The target is an inosine-uridine preferring nucleoside hydrolase from the Terrabacteria group. Its site combines hydrophobic patches on loops and helices with several charged side chains. Nothing here is measured: all structures and changes in binding are computed predictions.

Target sequence: MKVHLDTDLGGDPDDACALVMLLGWPGVEIVGITTSLEVAGRRAGCVSHYLQLAGRTDIPVVAGAGSSLTTGRTFDPTWGDERYWPTGISPHPSPPGAALDLLDGNVSDGATVVAIGAQTNLALLEIIRPGSLSGVRVVAMGGWLGGPGAGLPVWGPERDWNVQCDTRAAEVVAGAADLTLVTMPVSMRAHLRGRDLPRLRSAGPVGSLLARQSEAYAHDSDRSALAAANSGLPGDLVNFHWDPVTCAVAVGWPGAELAERIVRPRLQGGVLDFRDDPEGRPTTVTVDIDSDAFGERWLRCVEAVGLGGARPSPS

Starting minibinder, 66 residues: MRKPISDLSEEQFNKMFKFFILVGDPGHSQSRISEDITDAFLEELRSNGNKLSLEQILDFIDRHLS

Computed backbone of the complex, before any changes:
């Protein structure tokens, strides 16, 4: 299966967790990686560092859009923060439009696009070249269609980072692509836990970096307080697996329950969600996931990458 | 047939990107492009089979926003 990954890696370590899982997933060919919300190639540099640790510098990485189509806003990565990154990581800038050329080539060659950041690059390609996303399978982290289950944080669509960072892009993609939404309310049930950290630290330099970043982010985002306030979260919560679940759905992980719905994006007060609407478009959405099976699958993929490229066992 | 998007200079790409921000959601009070310019761009697309070259897009921008 050919996968093109579009990511804002370099902030929440969740994107790096997803990338490393894909690298360890049997039968997956990552044909290219583009970055969004980019700052002078810093996110692409962060991606390249993980690829170097994994021995996969063969994968093209191209820096993409530097801001949101909706607001023109930018967001700084954790670049240069020694709690997250070793010193000496180089930025990896690209000519303007190069990410769109890579994306265009890969979708023309039949790649599935996995979007785990703001969807700006995808939307730009469709705007500049209408029809480029027609018949293209896009699996996106984000979309709000119903709320979190009992005991989970009582959050609303304003927390749906990837969509809210660029609501214009989300509307363009939803109107053009063969879309699958891996929604925050469903993926909120998949967790990186404190009990997982020893296995990560034992999974070579890749696993050690994931553990380091995840601990720093858990502190900065006060995951301990969030877990204490919400009975549906594990007491040893480190982070959510938003993006890893999205990537797993994209590559055919059987632990996700999916449904086709007819949905339409709805923008209210600058916040975008999705509604069932008979005038909408067919969209695949996540209904449920096997959270425990996911956690073990994810760890095995990371171990396969980190321990010298051993292939993970099917399970 | 189609030129790579990366053939655009940084100035050209940024001009086009800025235009697409401005053409965005005209229903919001923060739209900076008049309804007339948005309608003209949609007509330009329709008149060319819903496809414009990069040069045609930049030419449109120069004609309407210069």
């Amino acid at each position: 299966m050919k996968v093109h990954l579009d990511t804002d890696l370099g902030g929440d370590p969740d994107d790096a967790c997803a990338l490393v899982m894909l690298l360890g997933w049997p039968g997956v060919e990552i044909v290219g990686i583009t970055t969004s919300l980019e700052v002078a190639g810093r996110r692409a540099g962060c991606v390249s560092h993980y690829l170097q640790l994994a021995g996969r510098t063969d994968i093209p990485v191209v820096a993409g859009a530097g801001s949101s189509l909706t607001t023109g806003r930018t967001f700084d990565p954790t670049w240069g923060d020694e709690r997250y990154w070793p010193t000496g990581i180089s930025p990896h800038p690209s000519p303007p439009g190069a990410a769109l050329d890579l994306l265009d080539g890969n979708v023309s060659d039949g790649a599935t696009v996995v979007a785990i950041g703001a969807q700006t690059n995808l939307a730009l390609l469709e705007i500049i070249r209408p029809g480029s996303l027609s018949g293209v399978r896009v699996v996106a982290m984000g979309g709000w269609l119903g709320g979190p289950g009992a005991g989970l944080p009582v959050w609303g669509p304003e927390r749906d980072w990837n969509v809210q960072c660029d609501t214009r892009a989300a509307e363009v993609v939803a109107g053009a692509a063969d879309l699958t939404l891996v929604t925050m309310p469903v993926s909120m049930r998949a967790h990186l836990r404190g009990r997982d950290l020893p296995r990560l630290r034992s999974a070579g330099p890749v696993g050690s970096l994931l553990a380091r970043q995840s601990e720093a982010y858990a502190h900065d985002s006060d995951r301990s307080a969030l877990a204490a306030a919400n009975s549906g979260l594990p007491g040893d919560l480190v982070n959510f697996h938003w993006d890893p679940v999205t990537c797993a759905v994209a590559v055919g992980w059987p632990g996700a329950e999916l449904a086709e719905r007819i949905v339409r994006p709805r923008l209210q007060g600058g916040v975008l969600d999705f509604r069932d609407d008979p005038e909408g478009r067919p969209t695949t959405v996540t209904v449920d996931i096997d959270s425990d099976a996911f956690g073990e699958r994810w760890l095995r993929c990371v171990e396969a990458v980190g321990l010298g490229g051993a292939r993970p066992s099917p399970s | 047939m189609r030129k790579p998007i990366s053939d655009l200079s940084e100035e050209q790409f940024n001009k086009m990107f800025k235009f697409f921000i401005l053409v965005g959601d005209p229903g919001h009070s923060q739209s900076r492009i008049s309804e007339d310019i948005t309608d003209a761009f949609l007509e330009e697309l329709r008149s060319n089979g819903n496809k414009l070259s990069l040069e045609q897009i930049l030419d449109f921008i120069d004609r309407h926003l210069s």

The binder's first helix lays Phe13, Met16, Phe17, Phe20 and Ile21 across a target surface that includes Leu69, Pro96, Leu100, Leu124, Ile127 and Ile128. Its N-terminal loop makes polar contacts with target Asp101, Asp104 and Arg129. All substitutions are in the binder, each made on the best design so far, the parent.

## Design 1

Serine 6 to proline with leucine 52 to alanine greatly reduces predicted binding. In the parent, loop residue Ser6 hydrogen-bonds to target Asp101 through both side chain and backbone, while Leu52 only grazes target Ile128. Proline has neither a hydroxyl nor an amide hydrogen, which may explain why this design cannot be placed reliably.

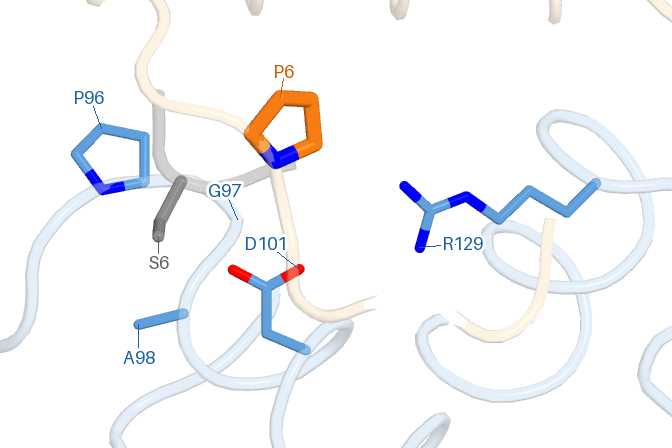
Serine 6 (gray) to proline (orange), overlaid on the parent's pose, with target Ala98 and Asp101 in blue. Throughout, dashed lines are the polar contacts of just the one model drawn; only those that persist from model to model count as bonds in the text.

## Design 2

With isoleucine 21 to valine and histidine 28 to arginine, the design is predicted to bind better and becomes the parent. Val21 keeps the contact with target Leu69 and adds Gly72. In the following loop, His28 merely brushes target Leu267, whereas the longer arginine hydrogen-bonds to target Thr167. Either substitution could supply the gain.

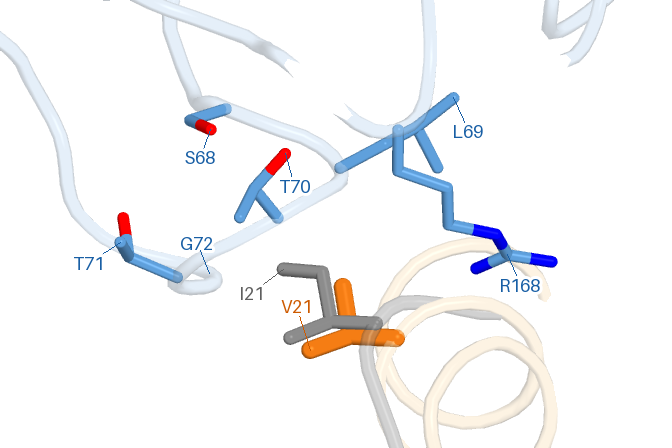
Isoleucine 21 to valine, beside target Leu69 and Gly72.

## Design 3

Lysine 3 to aspartate plus phenylalanine 13 to histidine is expected to hurt badly. No dependable binding mode emerges. The parent's Phe13 covers target Pro96, Gly97 and Leu100, a nonpolar patch probably ill suited to histidine. Lys3 bonds to target Arg129 through its backbone, which aspartate could in principle preserve, though it may still share the blame.

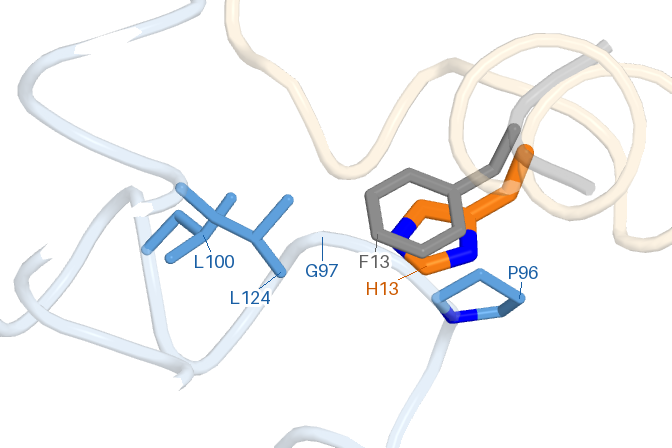
Phenylalanine 13 to histidine, with target Pro96, Gly97 and Leu100.

## Design 4

Methionine 16 to glutamate and valine 21 to tyrosine are together predicted to be strongly deleterious. The binder's placement becomes uncertain. Glutamate would put a charge where Met16 rests on target Ile128, and tyrosine may be too bulky for valine's place against target Leu69 and Gly72.

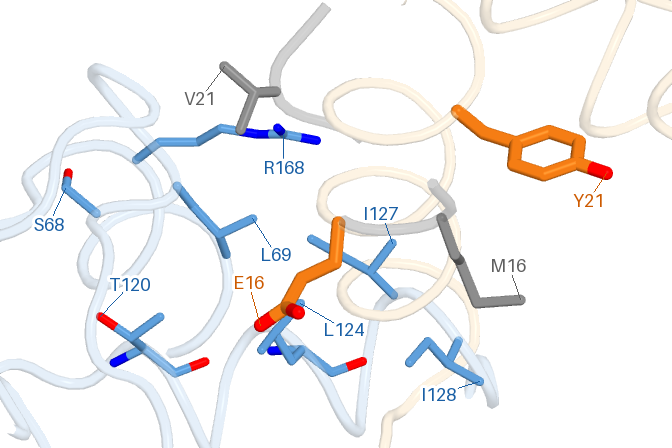
Valine 21 to tyrosine and methionine 16 to glutamate, overlaid on the parent's pose near target Leu69 and Ile128.

## Design 5

Changing isoleucine 37 to leucine and leucine 54 to asparagine is expected to give a much weaker binder. The contacts do not explain it: position 37, in the second helix, still has no lasting target contact, and position 54, in the third, still skims target Ile128. A polar asparagine might disturb the binder's own packing.

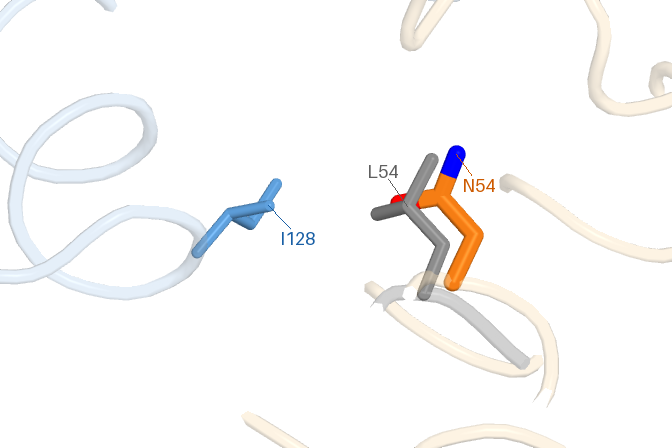
Leucine 54 to asparagine, near target Ile128.

## Design 6

Arginine 28 to lysine with isoleucine 57 to alanine sharply reduces predicted binding. Lysine keeps the charge but loses the hydrogen bond to target Thr167, suggesting that arginine's reach and guanidinium group matter. Ala57 gives up a faint contact with target Ile128 and may loosen the third helix. Binder Phe20 gains contact with target Leu124, evidently too little to compensate.

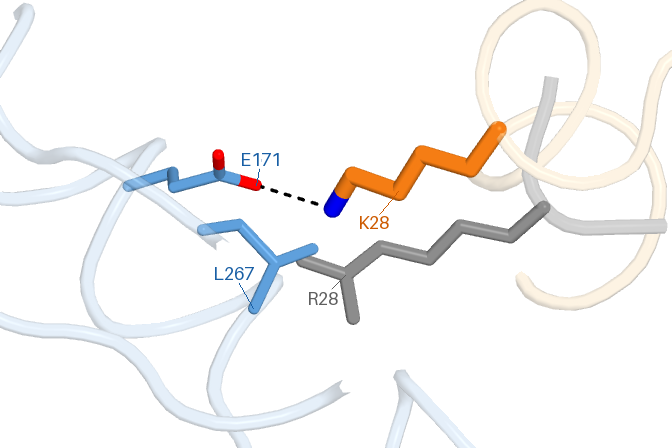
Arginine 28 to lysine near target Glu171 and Leu267, with the parent overlaid on the new pose.

## Design 7

After glutamate 10 to asparagine and phenylalanine 20 to isoleucine, the design is predicted to bind worse. Position 10 stays against target Pro96. Ile20 retains target Ile127 and a backbone hydrogen bond to target Arg168 but loses Ile128, so the aromatic ring may be needed to span both isoleucines.

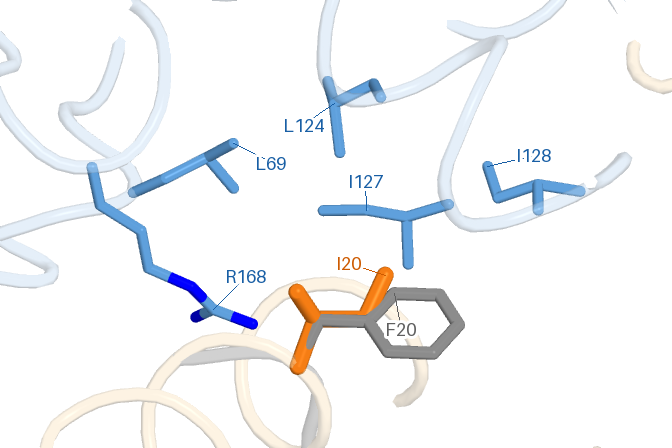
Phenylalanine 20 to isoleucine, with target Ile127, Ile128 and Arg168.

## Design 8

Serine 9 to threonine and aspartate 25 to glutamine improve predicted binding, and both carry forward. Position 9 makes no persistent target contact either way. Nor does Asp25, but Gln25 reaches from its loop to target Val172. Removing a negative charge near target Glu171 may also help, although neither substitution is tested alone.

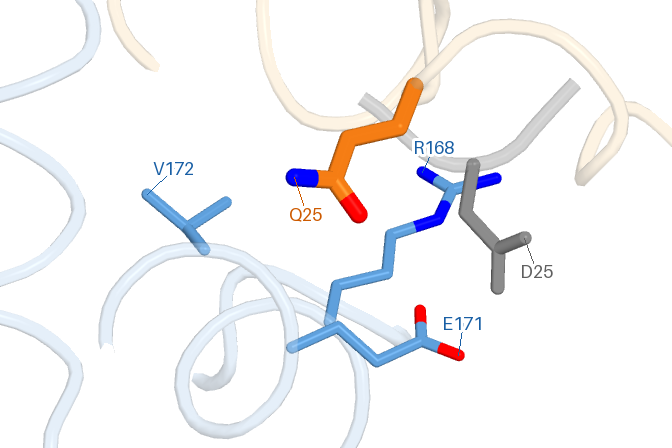
Aspartate 25 to glutamine near target Glu171 and Val172, with the parent overlaid on the new pose.

## Design 9

Arginine 2 to aspartate with methionine 16 to isoleucine leaves predicted binding essentially unchanged, so the parent stays. The salt bridge from Arg2 to target Asp104 disappears, as does binder Phe13's contact with target Leu100, while Ile16 still meets target Ile128. The lost contacts seem dispensable, unless isoleucine offsets their cost.

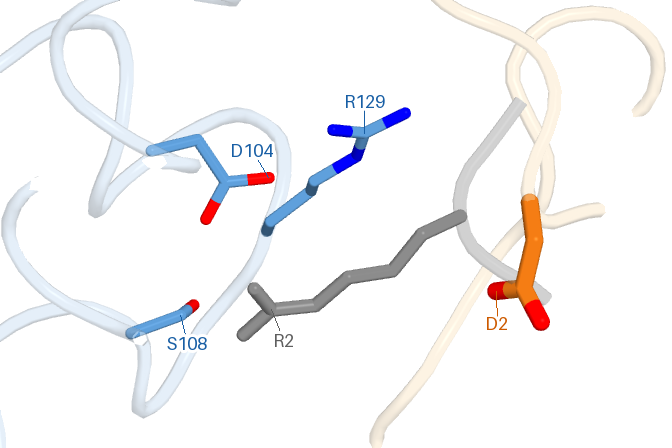
Arginine 2 to aspartate, with target Asp104 and Arg129.

## Design 10

Serine 6 to tyrosine plus phenylalanine 17 to lysine is predicted to be highly deleterious. No convincing complex forms. Tyrosine probably cannot reproduce serine's close hydrogen bonding to target Asp101. Lysine would bring a charge where Phe17 lies against target Ser67, Ser68, Leu69 and Leu124.

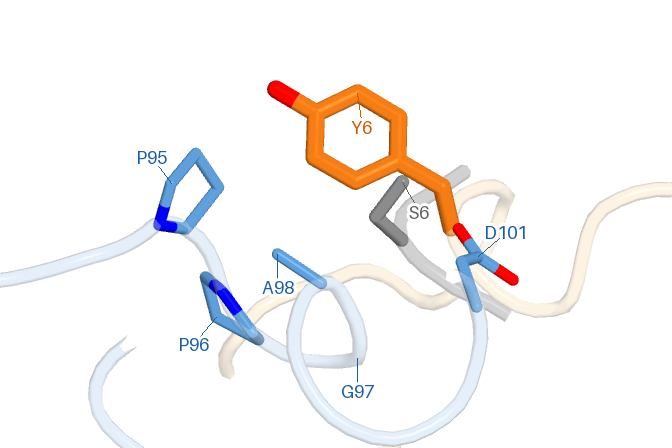
Serine 6 to tyrosine, beside target Ala98 and Asp101.

## Design 11

Isoleucine 5 to leucine and valine 21 to arginine are expected to hurt. Leu5 preserves isoleucine's contacts, including target Leu100 and Ile128. Arg21 stays on target Leu69 and Gly72 but trades the backbone hydrogen bond to target Arg168 for a bond to the backbone of target Thr71. That exchange may be unfavorable, even with binder Phe17 newly touching target Thr120.

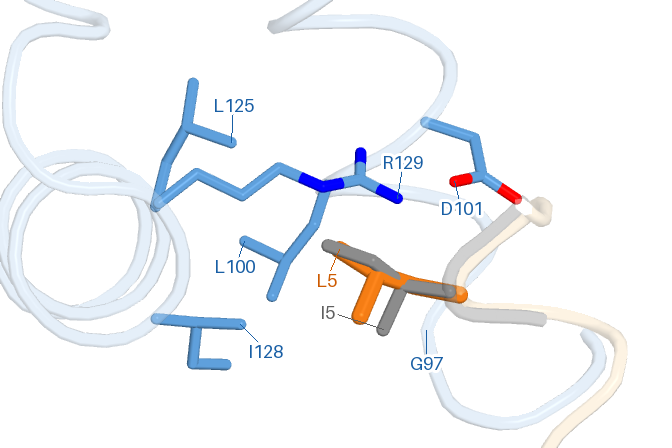
Isoleucine 5 to leucine, among target Leu100, Asp101, Ile128 and Arg129.

## Design 12

With phenylalanine 13 to arginine and glutamine 25 to lysine, the design is predicted to bind far worse. Its position on the target is unresolved. As in design 3, a polar residue replaces the ring over target Pro96 and Gly97, a plausible common cause. Lys25 may also disrupt the contact with target Val172.

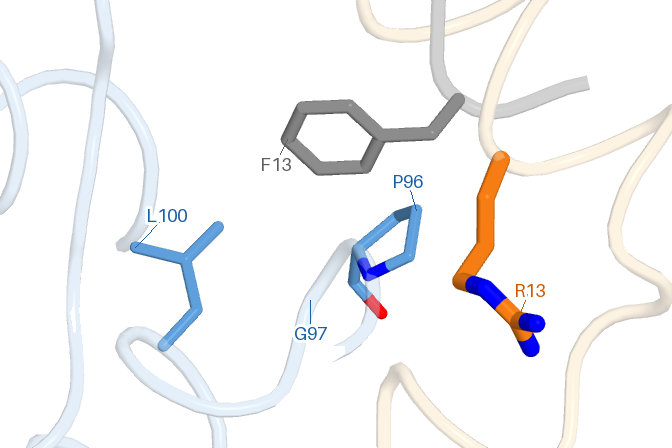
Phenylalanine 13 to arginine, with target Pro96, Gly97 and Leu100.

## Design 13

Aspartate 7 to serine with phenylalanine 41 to tyrosine is predicted to be beneficial, making this the parent. Neither loop position 7 nor second-helix position 41 touches the target consistently, before or after, so their contacts leave the gain unexplained. An effect on the binder's own conformation is possible.

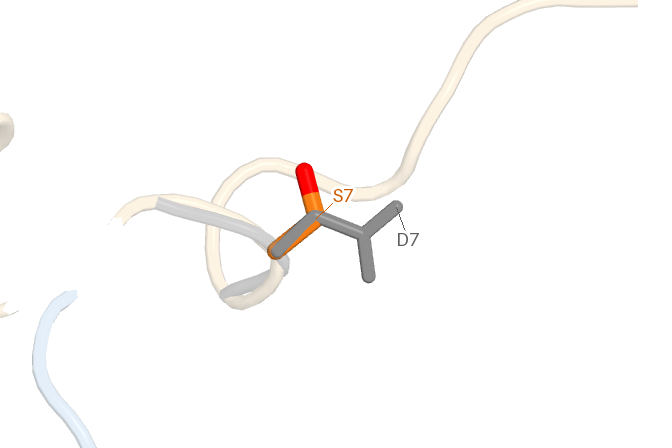
Aspartate 7 to serine, with no target residue close enough to draw.

## Design 14

Glutamate 10 to leucine and phenylalanine 19 to leucine reduce predicted binding. Position 10 still touches target Pro96, and position 19 still lacks a stable target contact. Elsewhere, binder Phe17, Phe20 and Lys51 gain target Ser68, Leu124 and Pro130, respectively, but binder Arg28 no longer lies against target Arg168. A shift in seating may cost more than the added contacts return.

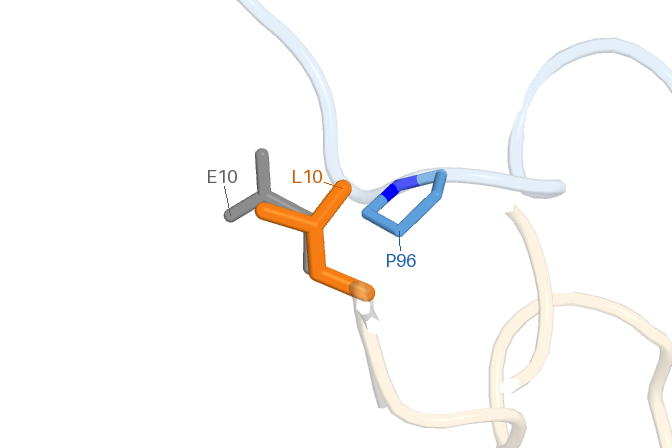
Glutamate 10 to leucine, beside target Pro96.

## What the predictions favor

Design 13 is the best overall, with a confidently modelled interface and far better predicted binding than the start. It carries Ser7, Thr9, Val21, Gln25, Arg28 and Tyr41.

Final sequence: MRKPISSLTEEQFNKMFKFFVLVGQPGRSQSRISEDITDAYLEELRSNGNKLSLEQILDFIDRHLS

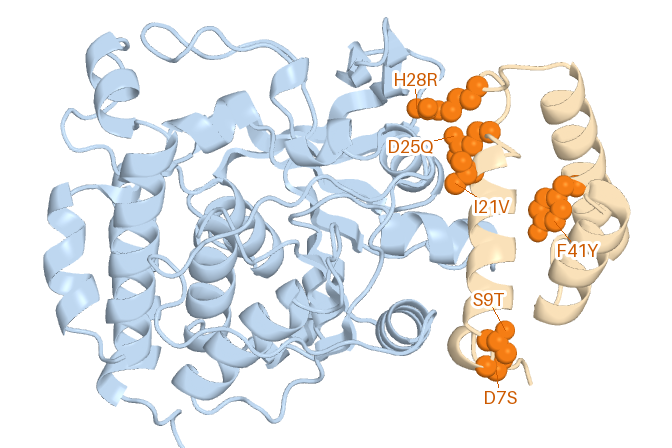
The final complex, with the target pale blue, the binder pale orange and side chains that differ from the start as orange spheres.

Because substitutions come in pairs, preferences at single positions are inferences. The predictions favor a hydrophobic face on the binder's first helix: Phe13 on target Pro96 and Gly97, Phe17 on target Leu69 and Leu124, and Phe20 across target Ile127 and Ile128. Methionine or isoleucine suits position 16, and compact valine suits 21.

Loops secure both ends. At one, binder Ile5 covers target Leu100 and joins the small, polar Ser6 in hydrogen-bonding to target Asp101, while Arg2's salt bridge appears optional. At the other, the binder backbone at 20, 21 and 23 bonds to target Arg168, and neutral glutamine is favored at 25. Binder Arg28 engages target Thr167 and Arg168 and forms a salt bridge with Glu171.

The predictions argue against polar or charged residues on the hydrophobic face, bulk at 21, proline or tyrosine at 6, and lysine at 28. Third-helix Leu54 and Ile57 are probably best kept, however little target they touch.